# A helical minibinder against ribosomal protein uL30m

The starting design was an 80-residue minibinder modelled with its first two helices against the large ribosomal subunit protein uL30m from Ostreococcus.

Target sequence: MSHLLVTLRRGTAGKPKTILQTLSALGLRKTRDARIVPNDAGARGKLNQVKHLVSVETLEDAERRVEALAKKRALRTPIVSEH

Starting design: SVEDEFDEAYDEAELVLLRLYKVLIEKENAREERRAQRKFRRIGRKGARARGRRRRRRLIRELRELKYEMEQLMARLERQ

In silico complex, binder last:
């Protein structure tokens, strides 16, 4: 079974109660909160309701993204202060 | 810089966390999954609010400690 990494990207101020209830059911309260959810119809239904506020990646895609960032940072030449 | 060092430690810990998720999902260990996720997110939020080099260096240490803890857990689970 595949899993999804869901991250809250936008603030919740001024959103309808239904949107806030869906975010709470997903375990997302503050910007940058993230949860792993199973990729099933129930989870996709909730995510569709809040898709404008969250980013969704498969767990595999999230791993590849972070691995690429870590590799890019490891290739940076250290900068020693000139001053 | 300390900001670059924090970002590096954050990404390294996140990569280990994502790999740990795969193991924990396979083992159906939701408790450890939620615990690791909460610890990582707490450090990230403190990092977003941190001002000053001393506070950021403390958070870098916390990230490295968390990474080590997750690696140890993953190694332990793989021996089962």
């Amino acid at each position: 079974m595949s899993h999804l990494l869901v991250t809250l990207r936008r603030g919740t101020a001024g959103k309808p109660k239904t949107i806030l209830q869906t975010l709470s059911a997903l375990g997302l309260r503050k910007t940058r909160d993230a949860r792993i959810v199973p990729n099933d119809a129930g989870a996709r239904g909730k995510l569709n309701q809040v898709k404008h506020l969250v980013s969704v990646e498969t767990l595999e895609d999230a791993e590849r993204r972070v691995e690429a960032l870590a590799k890019k940072r490891a290739l940076r030449t250290p900068i020693v202060s000139e001053h | 810089s300390v900001e670059d060092e924090f970002d590096e430690a954050y990404d390294e810990a996140e990569l280990v966390l994502l790999r740990l998720y795969k193991v924990l999902i396979e083992k159906e260990n939701a408790r450890e999954e939620r615990r690791a996720q909460r610890k990582f997110r707490r450090i990230g939020r403190k990092g977003a609010r941190a001002r000053g080099r001393r506070r950021r260096r403390r958070l870098i240490r916390e990230l490295r400690e968390l990474k080590y803890e997750m690696e140890q857990l993953m190694a332990r689970l793989e021996r089962q």

Helix 1 ran along a target helix. Binder Asp4 formed a salt bridge with target Arg76, and binder Asp7 and Asp11 did so with target Arg73. Further along, binder Glu14, Leu15, Leu18, Tyr21 and Ile25 covered a largely nonpolar strip, beside which binder Arg19 and Lys22 paired with target glutamates. Helix 2 reached the target strand carrying Asp33 and Arg35.

All structures and binding effects described here were inferred by computation, not observed in experiments. Each step made one or two swaps in the template, the best binder design up to that point.

## Step 1: p.Arg19Phe and p.Tyr21Phe

Phenylalanine replaced both binder Arg19, which bridged to target Glu63 and Glu67, and binder Tyr21, which lay against target Ile36 and Leu59. The pair was predicted to destabilize the complex and was dropped. No reliable pose emerged. Losing the salt bridges was a plausible cost, though the swaps were not tested separately.

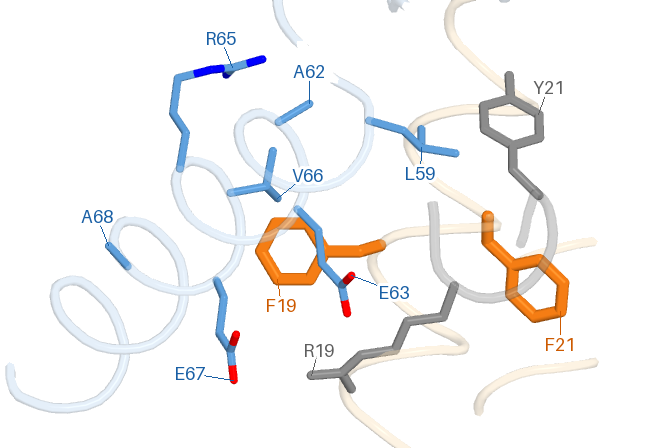
Swaps p.Arg19Phe and p.Tyr21Phe laid onto the template's pose, with old side chains gray, new ones orange and target residues, including Leu59, Glu63 and Glu67, blue. Here and below, any dashes link polar atoms that lie close in one sampled model; only those that persist from model to model count as bonds in the text.

## Step 2: p.Asp11Thr

Binder Asp11, a salt-bridge partner of target Arg73, became threonine. The prediction was a less stable complex, so the template stood. The variant could not be placed with confidence, leaving it unclear whether threonine found anything to replace the charge pair.

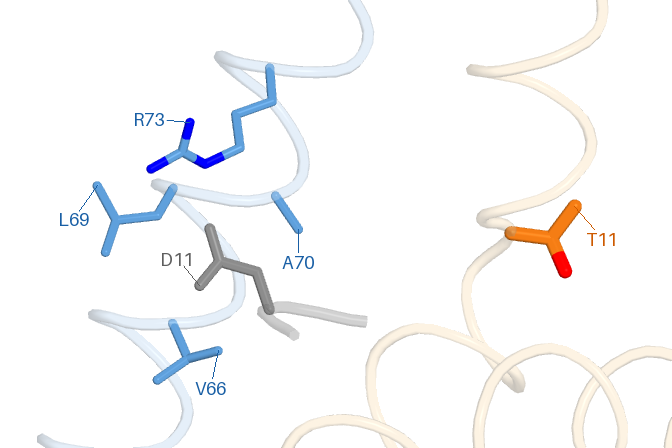
Swap p.Asp11Thr on the template's pose, near target Leu69, Ala70 and Arg73.

## Step 3: p.Leu18Glu and p.Tyr21Trp

Binder Leu18, resting on target Ala62 and Val66, became glutamate, while binder Tyr21, beside target Ile36 and Leu59, became tryptophan. Together they were predicted to destabilize the complex, and neither was kept. The new contacts were uncertain. A charge on a nonpolar patch or an oversized ring could have been responsible.

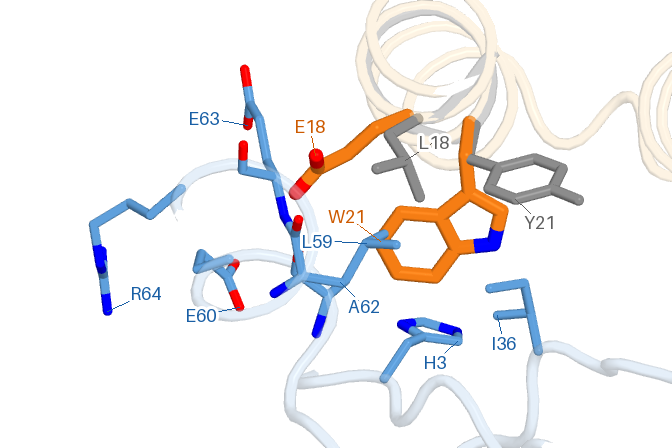
Swaps p.Leu18Glu and p.Tyr21Trp overlaid on the template, with target Ile36, Leu59 and Ala62.

## Step 4: p.Asp11Asn and p.Arg41Thr

Asparagine replaced binder Asp11, opposite target Arg73, and threonine replaced binder Arg41, which only grazed target Arg32. Modelling indicated destabilization, and the template was retained. Both swaps removed a charge, but without a dependable pose neither could be singled out.

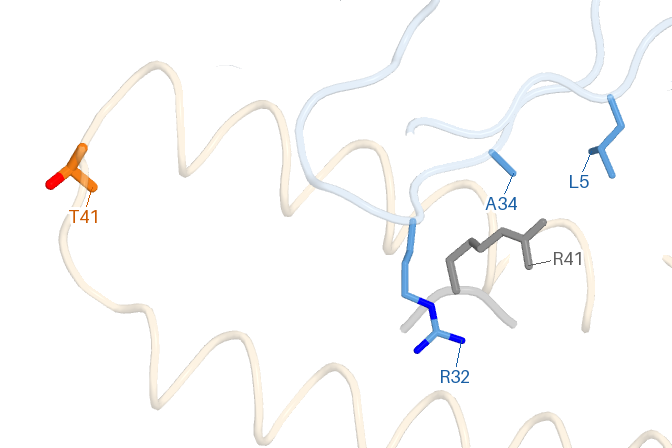
Swap p.Arg41Thr on the template's pose, beside target Leu5, Arg32 and Ala34.

## Step 5: p.Leu15Asn and p.Arg41Phe

Binder Leu15, which leaned on target Glu67, became asparagine, and binder Arg41, at the fringe of target Arg32, became phenylalanine. This combination was predicted to destabilize the complex and was discarded. Its placement was unresolved. Asparagine offers less nonpolar surface than leucine and suits helices poorly, which may have contributed.

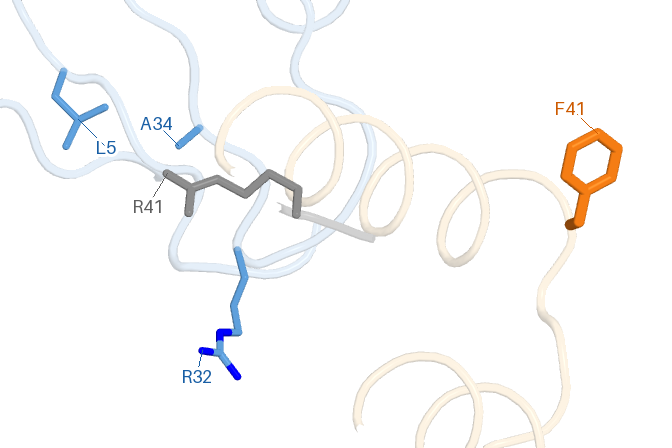
Swap p.Arg41Phe overlaid on the template, with target Leu5, Arg32 and Ala34.

## Step 6: p.Leu18Gln

Glutamine took the place of binder Leu18 against target Ala62 and Val66. The computed complex was destabilized, so leucine stayed. Although no trustworthy pose was obtained, this single swap suggested that the patch preferred a hydrocarbon side chain to a polar amide.

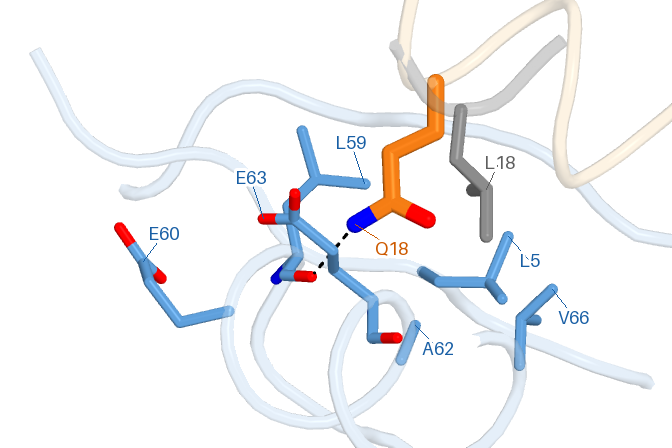
Swap p.Leu18Gln among target Leu59, Ala62, Glu63 and Val66.

## Step 7: p.Glu5Asp and p.Ala48His

Binder Glu5, which had no lasting target contact, became aspartate, and binder Ala48, which just brushed target Arg32, became histidine. These swaps were predicted to stabilize the complex, and the variant became the template.

Binder His48 lay against target Arg32 and hydrogen-bonded to it, while binder Asp5 sat near the like-charged target Glu82. The pose shifted, letting binder Arg41 pack and form a salt bridge with target Asp33, and bringing binder Arg34 near target Arg35. The added helix 2 contacts may have outweighed the like-charge encounters, but neither swap could be credited alone.

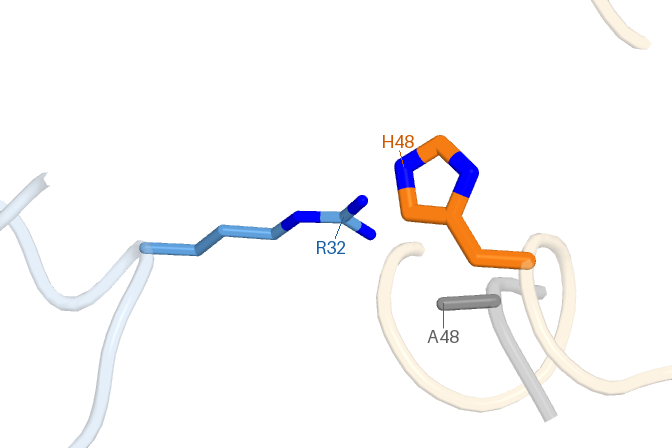
Swap p.Ala48His beside target Arg32.

## Step 8: p.Glu33Phe

Binder Glu33, in marginal contact with target Ile36, became phenylalanine. Destabilization was predicted, and the swap was rejected. The ring did settle on target Ile36, and binder Leu15 and Tyr21 gained contact with target Glu63 and His3, respectively. However, binder Gln37 lost its hydrogen bond to target Arg35, and binder Arg41 its packing against target Asp33. The local gain apparently came at the expense of the rest of helix 2.

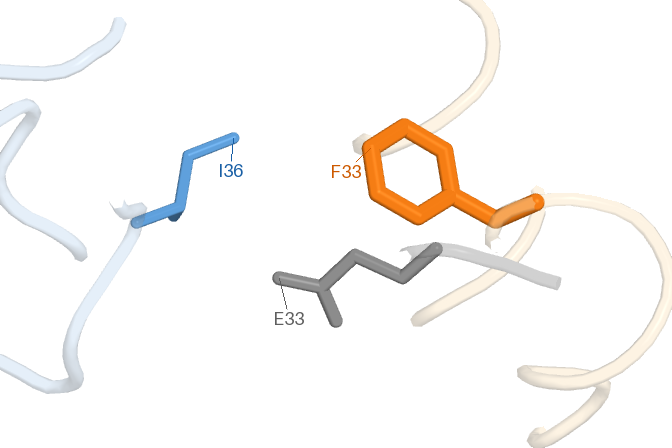
Swap p.Glu33Phe beside target Ile36.

## Step 9: p.Leu15Gln and p.Lys22Glu

Glutamine replaced binder Leu15, next to target Glu67, and glutamate replaced binder Lys22, which touched target Leu59 and bridged to target Glu63. The pair was predicted to destabilize the complex greatly and was dropped. No credible pose remained. Setting an acid opposite target Glu63 probably turned attraction into repulsion, though losing leucine may also have mattered.

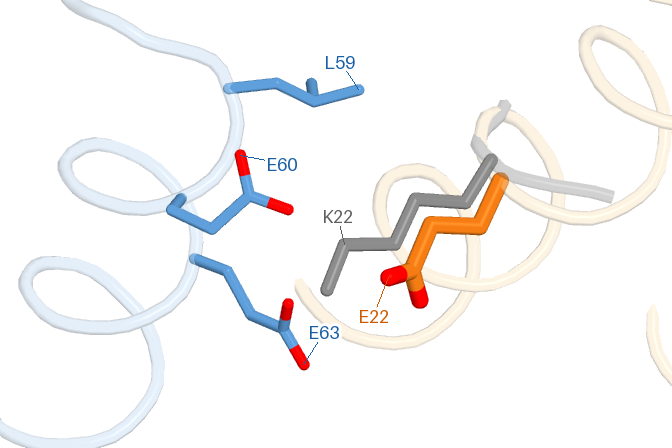
Swap p.Lys22Glu on the template's pose, near target Leu59, Glu60 and Glu63.

## Step 10: p.Leu18Arg

Binder Leu18, over target Ala62 and Val66, became arginine. Severe destabilization was predicted, leaving the template unchanged. Arginine's contacts could not be established. As with glutamine and possibly glutamate, the likely problem was a polar group shedding water to sit on a nonpolar surface.

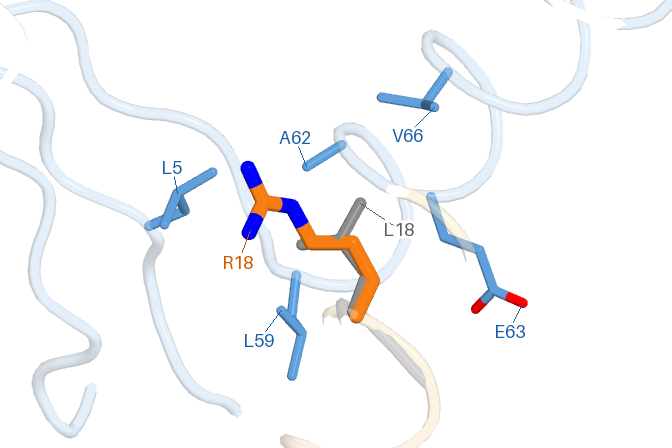
Swap p.Leu18Arg overlaid on the template, with target Leu59, Ala62 and Val66.

## Step 11: p.Asp11Thr

Binder Asp11, still paired with target Arg73, became threonine, now in the template carrying Asp5 and His48. The swap was predicted to stabilize the complex greatly and was carried forward.

Binder Thr11 hydrogen-bonded to target Arg73 and nestled against target Leu69 and Ala70. Binder Leu15 also gained contact with target Val66, and binder Glu33 with target Ile36. Threonine's hydroxyl and methyl groups plausibly suited this mixed polar and nonpolar site. Since the same swap was unfavorable in step 2, its benefit seemed to depend on the step 7 swaps, perhaps through the shifted pose.

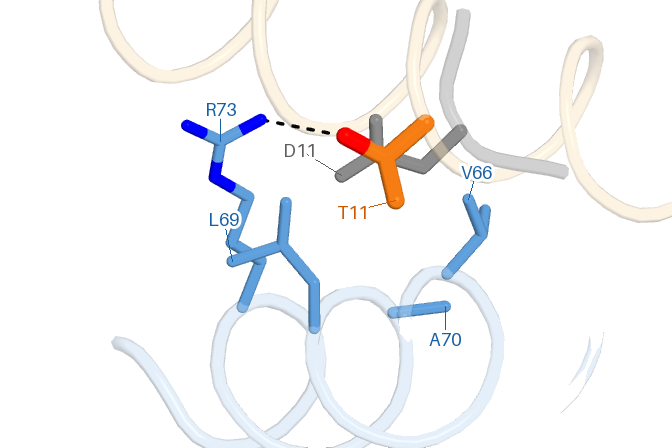
Swap p.Asp11Thr among target Val66, Leu69, Ala70 and Arg73.

## Step 12: p.Arg41Ala

Alanine replaced binder Arg41, which lay against target Asp33 in a salt bridge. A large stabilization of the complex was predicted, making this the new template.

Binder Ala41 tucked against target Arg32. Binder Tyr10 gained a hydrogen bond to that arginine, binder Arg45 gained one to the backbone of target Thr31, and binder Gln37 shifted its packing from target Arg35 to Ala34. Binder His48 lost its hold on target Arg32. Removing a long side chain probably let the neighbors fit more closely, which was worth more than the salt bridge.

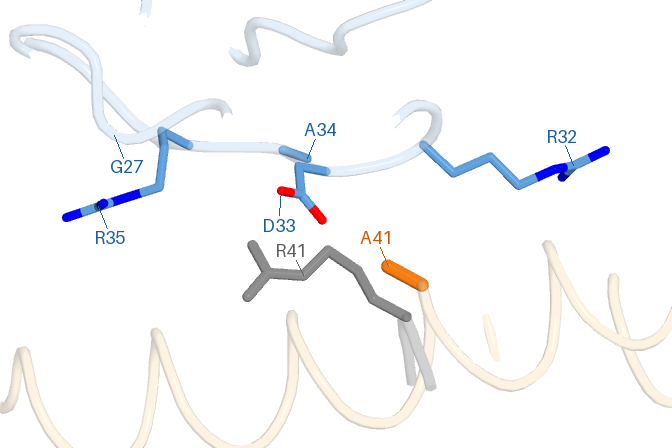
Swap p.Arg41Ala near target Arg32, Asp33, Ala34 and Arg35.

## Step 13: p.Asp7Glu and p.Glu8Leu

Binder Asp7, which met target Arg73 through packing and a backbone hydrogen bond, became glutamate. Binder Glu8, which skimmed target Arg73 and Ala74, became leucine. The modelled complex was strongly destabilized, and the pair was discarded. With no reliable pose, this step alone could not apportion the effect.

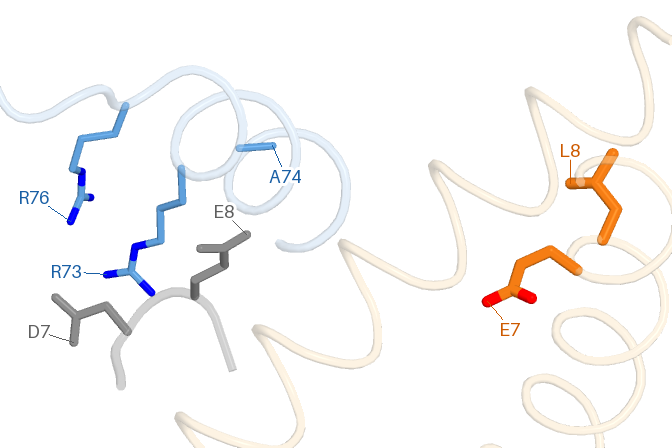
Swaps p.Asp7Glu and p.Glu8Leu on the template's pose, with target Arg73, Ala74 and Arg76.

## Step 14: p.Arg34Glu

Binder Arg34, lying against the likewise positive target Arg35, became glutamate. The reversal was predicted to destabilize the complex sharply, so arginine stayed. The variant's placement was uncertain, and the template's contacts did not explain the result, since simple charge pairing would have favored glutamate.

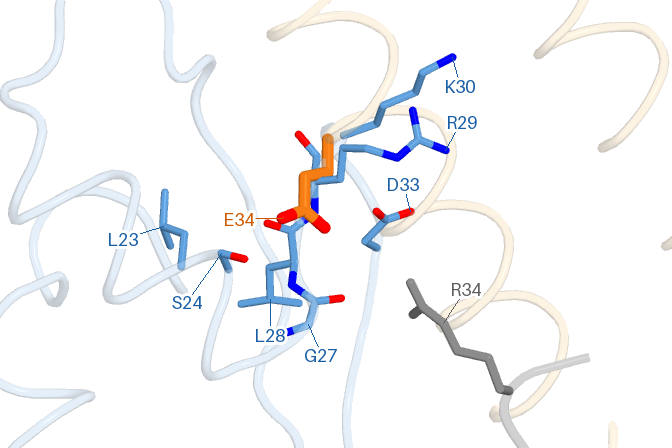
Swap p.Arg34Glu overlaid on the template, with target Gly27, Arg29, Lys30 and Asp33.

## Step 15: p.Gln37His

Histidine replaced binder Gln37, which rested on target Asp33 and Ala34. The calculation pointed to a large destabilization, and the swap was not kept. Histidine preserved that packing and added a hydrogen bond to the backbone of target Ala34, but binder Ala41 parted from target Arg32. The rigid ring may have disturbed the close fit of helix 2.

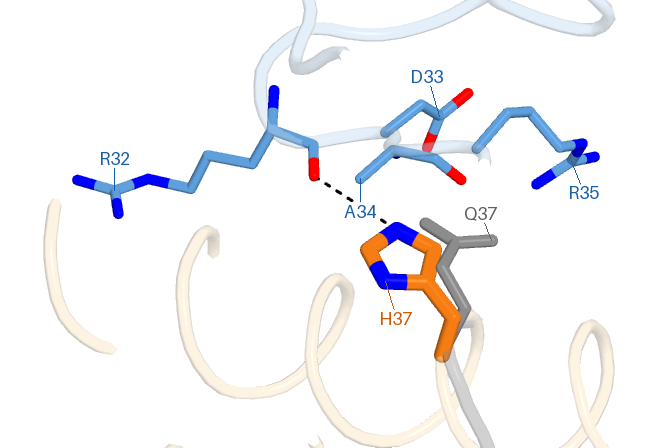
Swap p.Gln37His beside target Arg32, Asp33, Ala34 and Arg35.

## Step 16: p.Asp7Glu

Binder Asp7, in contact with target Arg73, was lengthened to glutamate on its own. The predicted stability of the complex was essentially unchanged, and the template stood. Glutamate kept the packing and backbone hydrogen bond and added a salt bridge to target Arg73. The cost of ordering a longer side chain may have offset that gain.

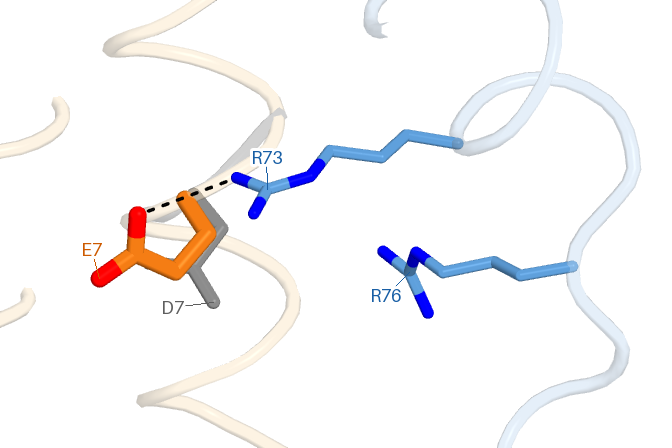
Swap p.Asp7Glu near target Arg73 and Arg76.

## Step 17: p.Glu8Leu

Binder Glu8, only lightly touching target Arg73 and Ala74, became leucine on its own. This was predicted to destabilize the complex greatly and was rejected. No firm pose was available to explain why, though negative charge near this basic stretch of the target may have mattered. Together with step 16, the result implicated p.Glu8Leu in the loss at step 13.

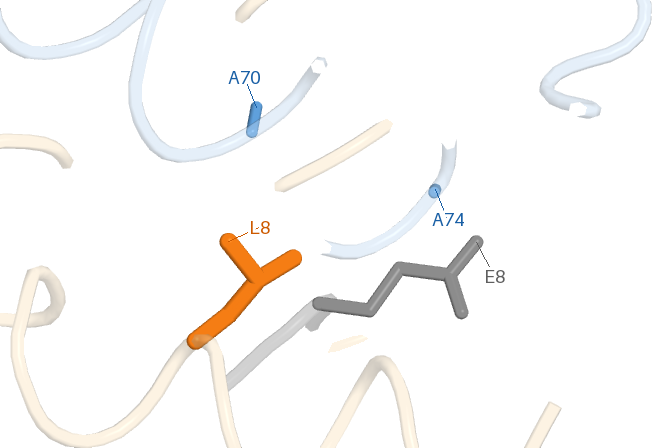
Swap p.Glu8Leu on the template's pose, near target Ala70 and Ala74.

## Final design: p.Glu5Asp, p.Asp11Thr, p.Arg41Ala and p.Ala48His

The template from step 12 was the best overall. Its interface was modelled confidently, and its complex was predicted to be far more stable than the starting one.

Final sequence: SVEDDFDEAYTEAELVLLRLYKVLIEKENAREERRAQRKFARIGRKGHRARGRRRRRRLIRELRELKYEMEQLMARLERQ

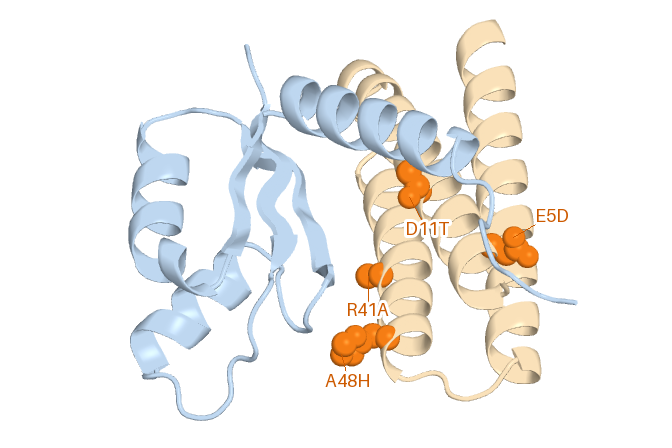
The whole final complex, with the target pale blue, the binder pale orange and side chains that differ from the start as orange spheres.

## What the predictions favored

On binder helix 1, the predictions favored a nonpolar center: Leu18 on target Ala62 and Val66, with binder Leu15, Tyr21 and Ile25 extending the packing. Complementary charges flanked it, with binder Asp4 at target Arg76 and binder Arg19 and Lys22 at the target's Glu63 and Glu67 patch. Of these binder positions, only 18 was tested alone. Binder position 7 accepted either acid, position 8 preferred glutamate to leucine, and position 11 favored threonine once Asp5 and His48 were present.

On binder helix 2, they favored a close fit to target residues 30 to 36, with a small Ala41, a flexible Gln37, Arg34 retained and Arg45 bridging to target Asp33. The binder changes to avoid were polar or charged side chains at 18, leucine at 8, phenylalanine at 33, glutamate at 34, histidine at 37 and, less certainly, loss of the positive charges at 19 and 22. An added contact did not improve predicted stability when neighboring residues gave up theirs, as in steps 8 and 15.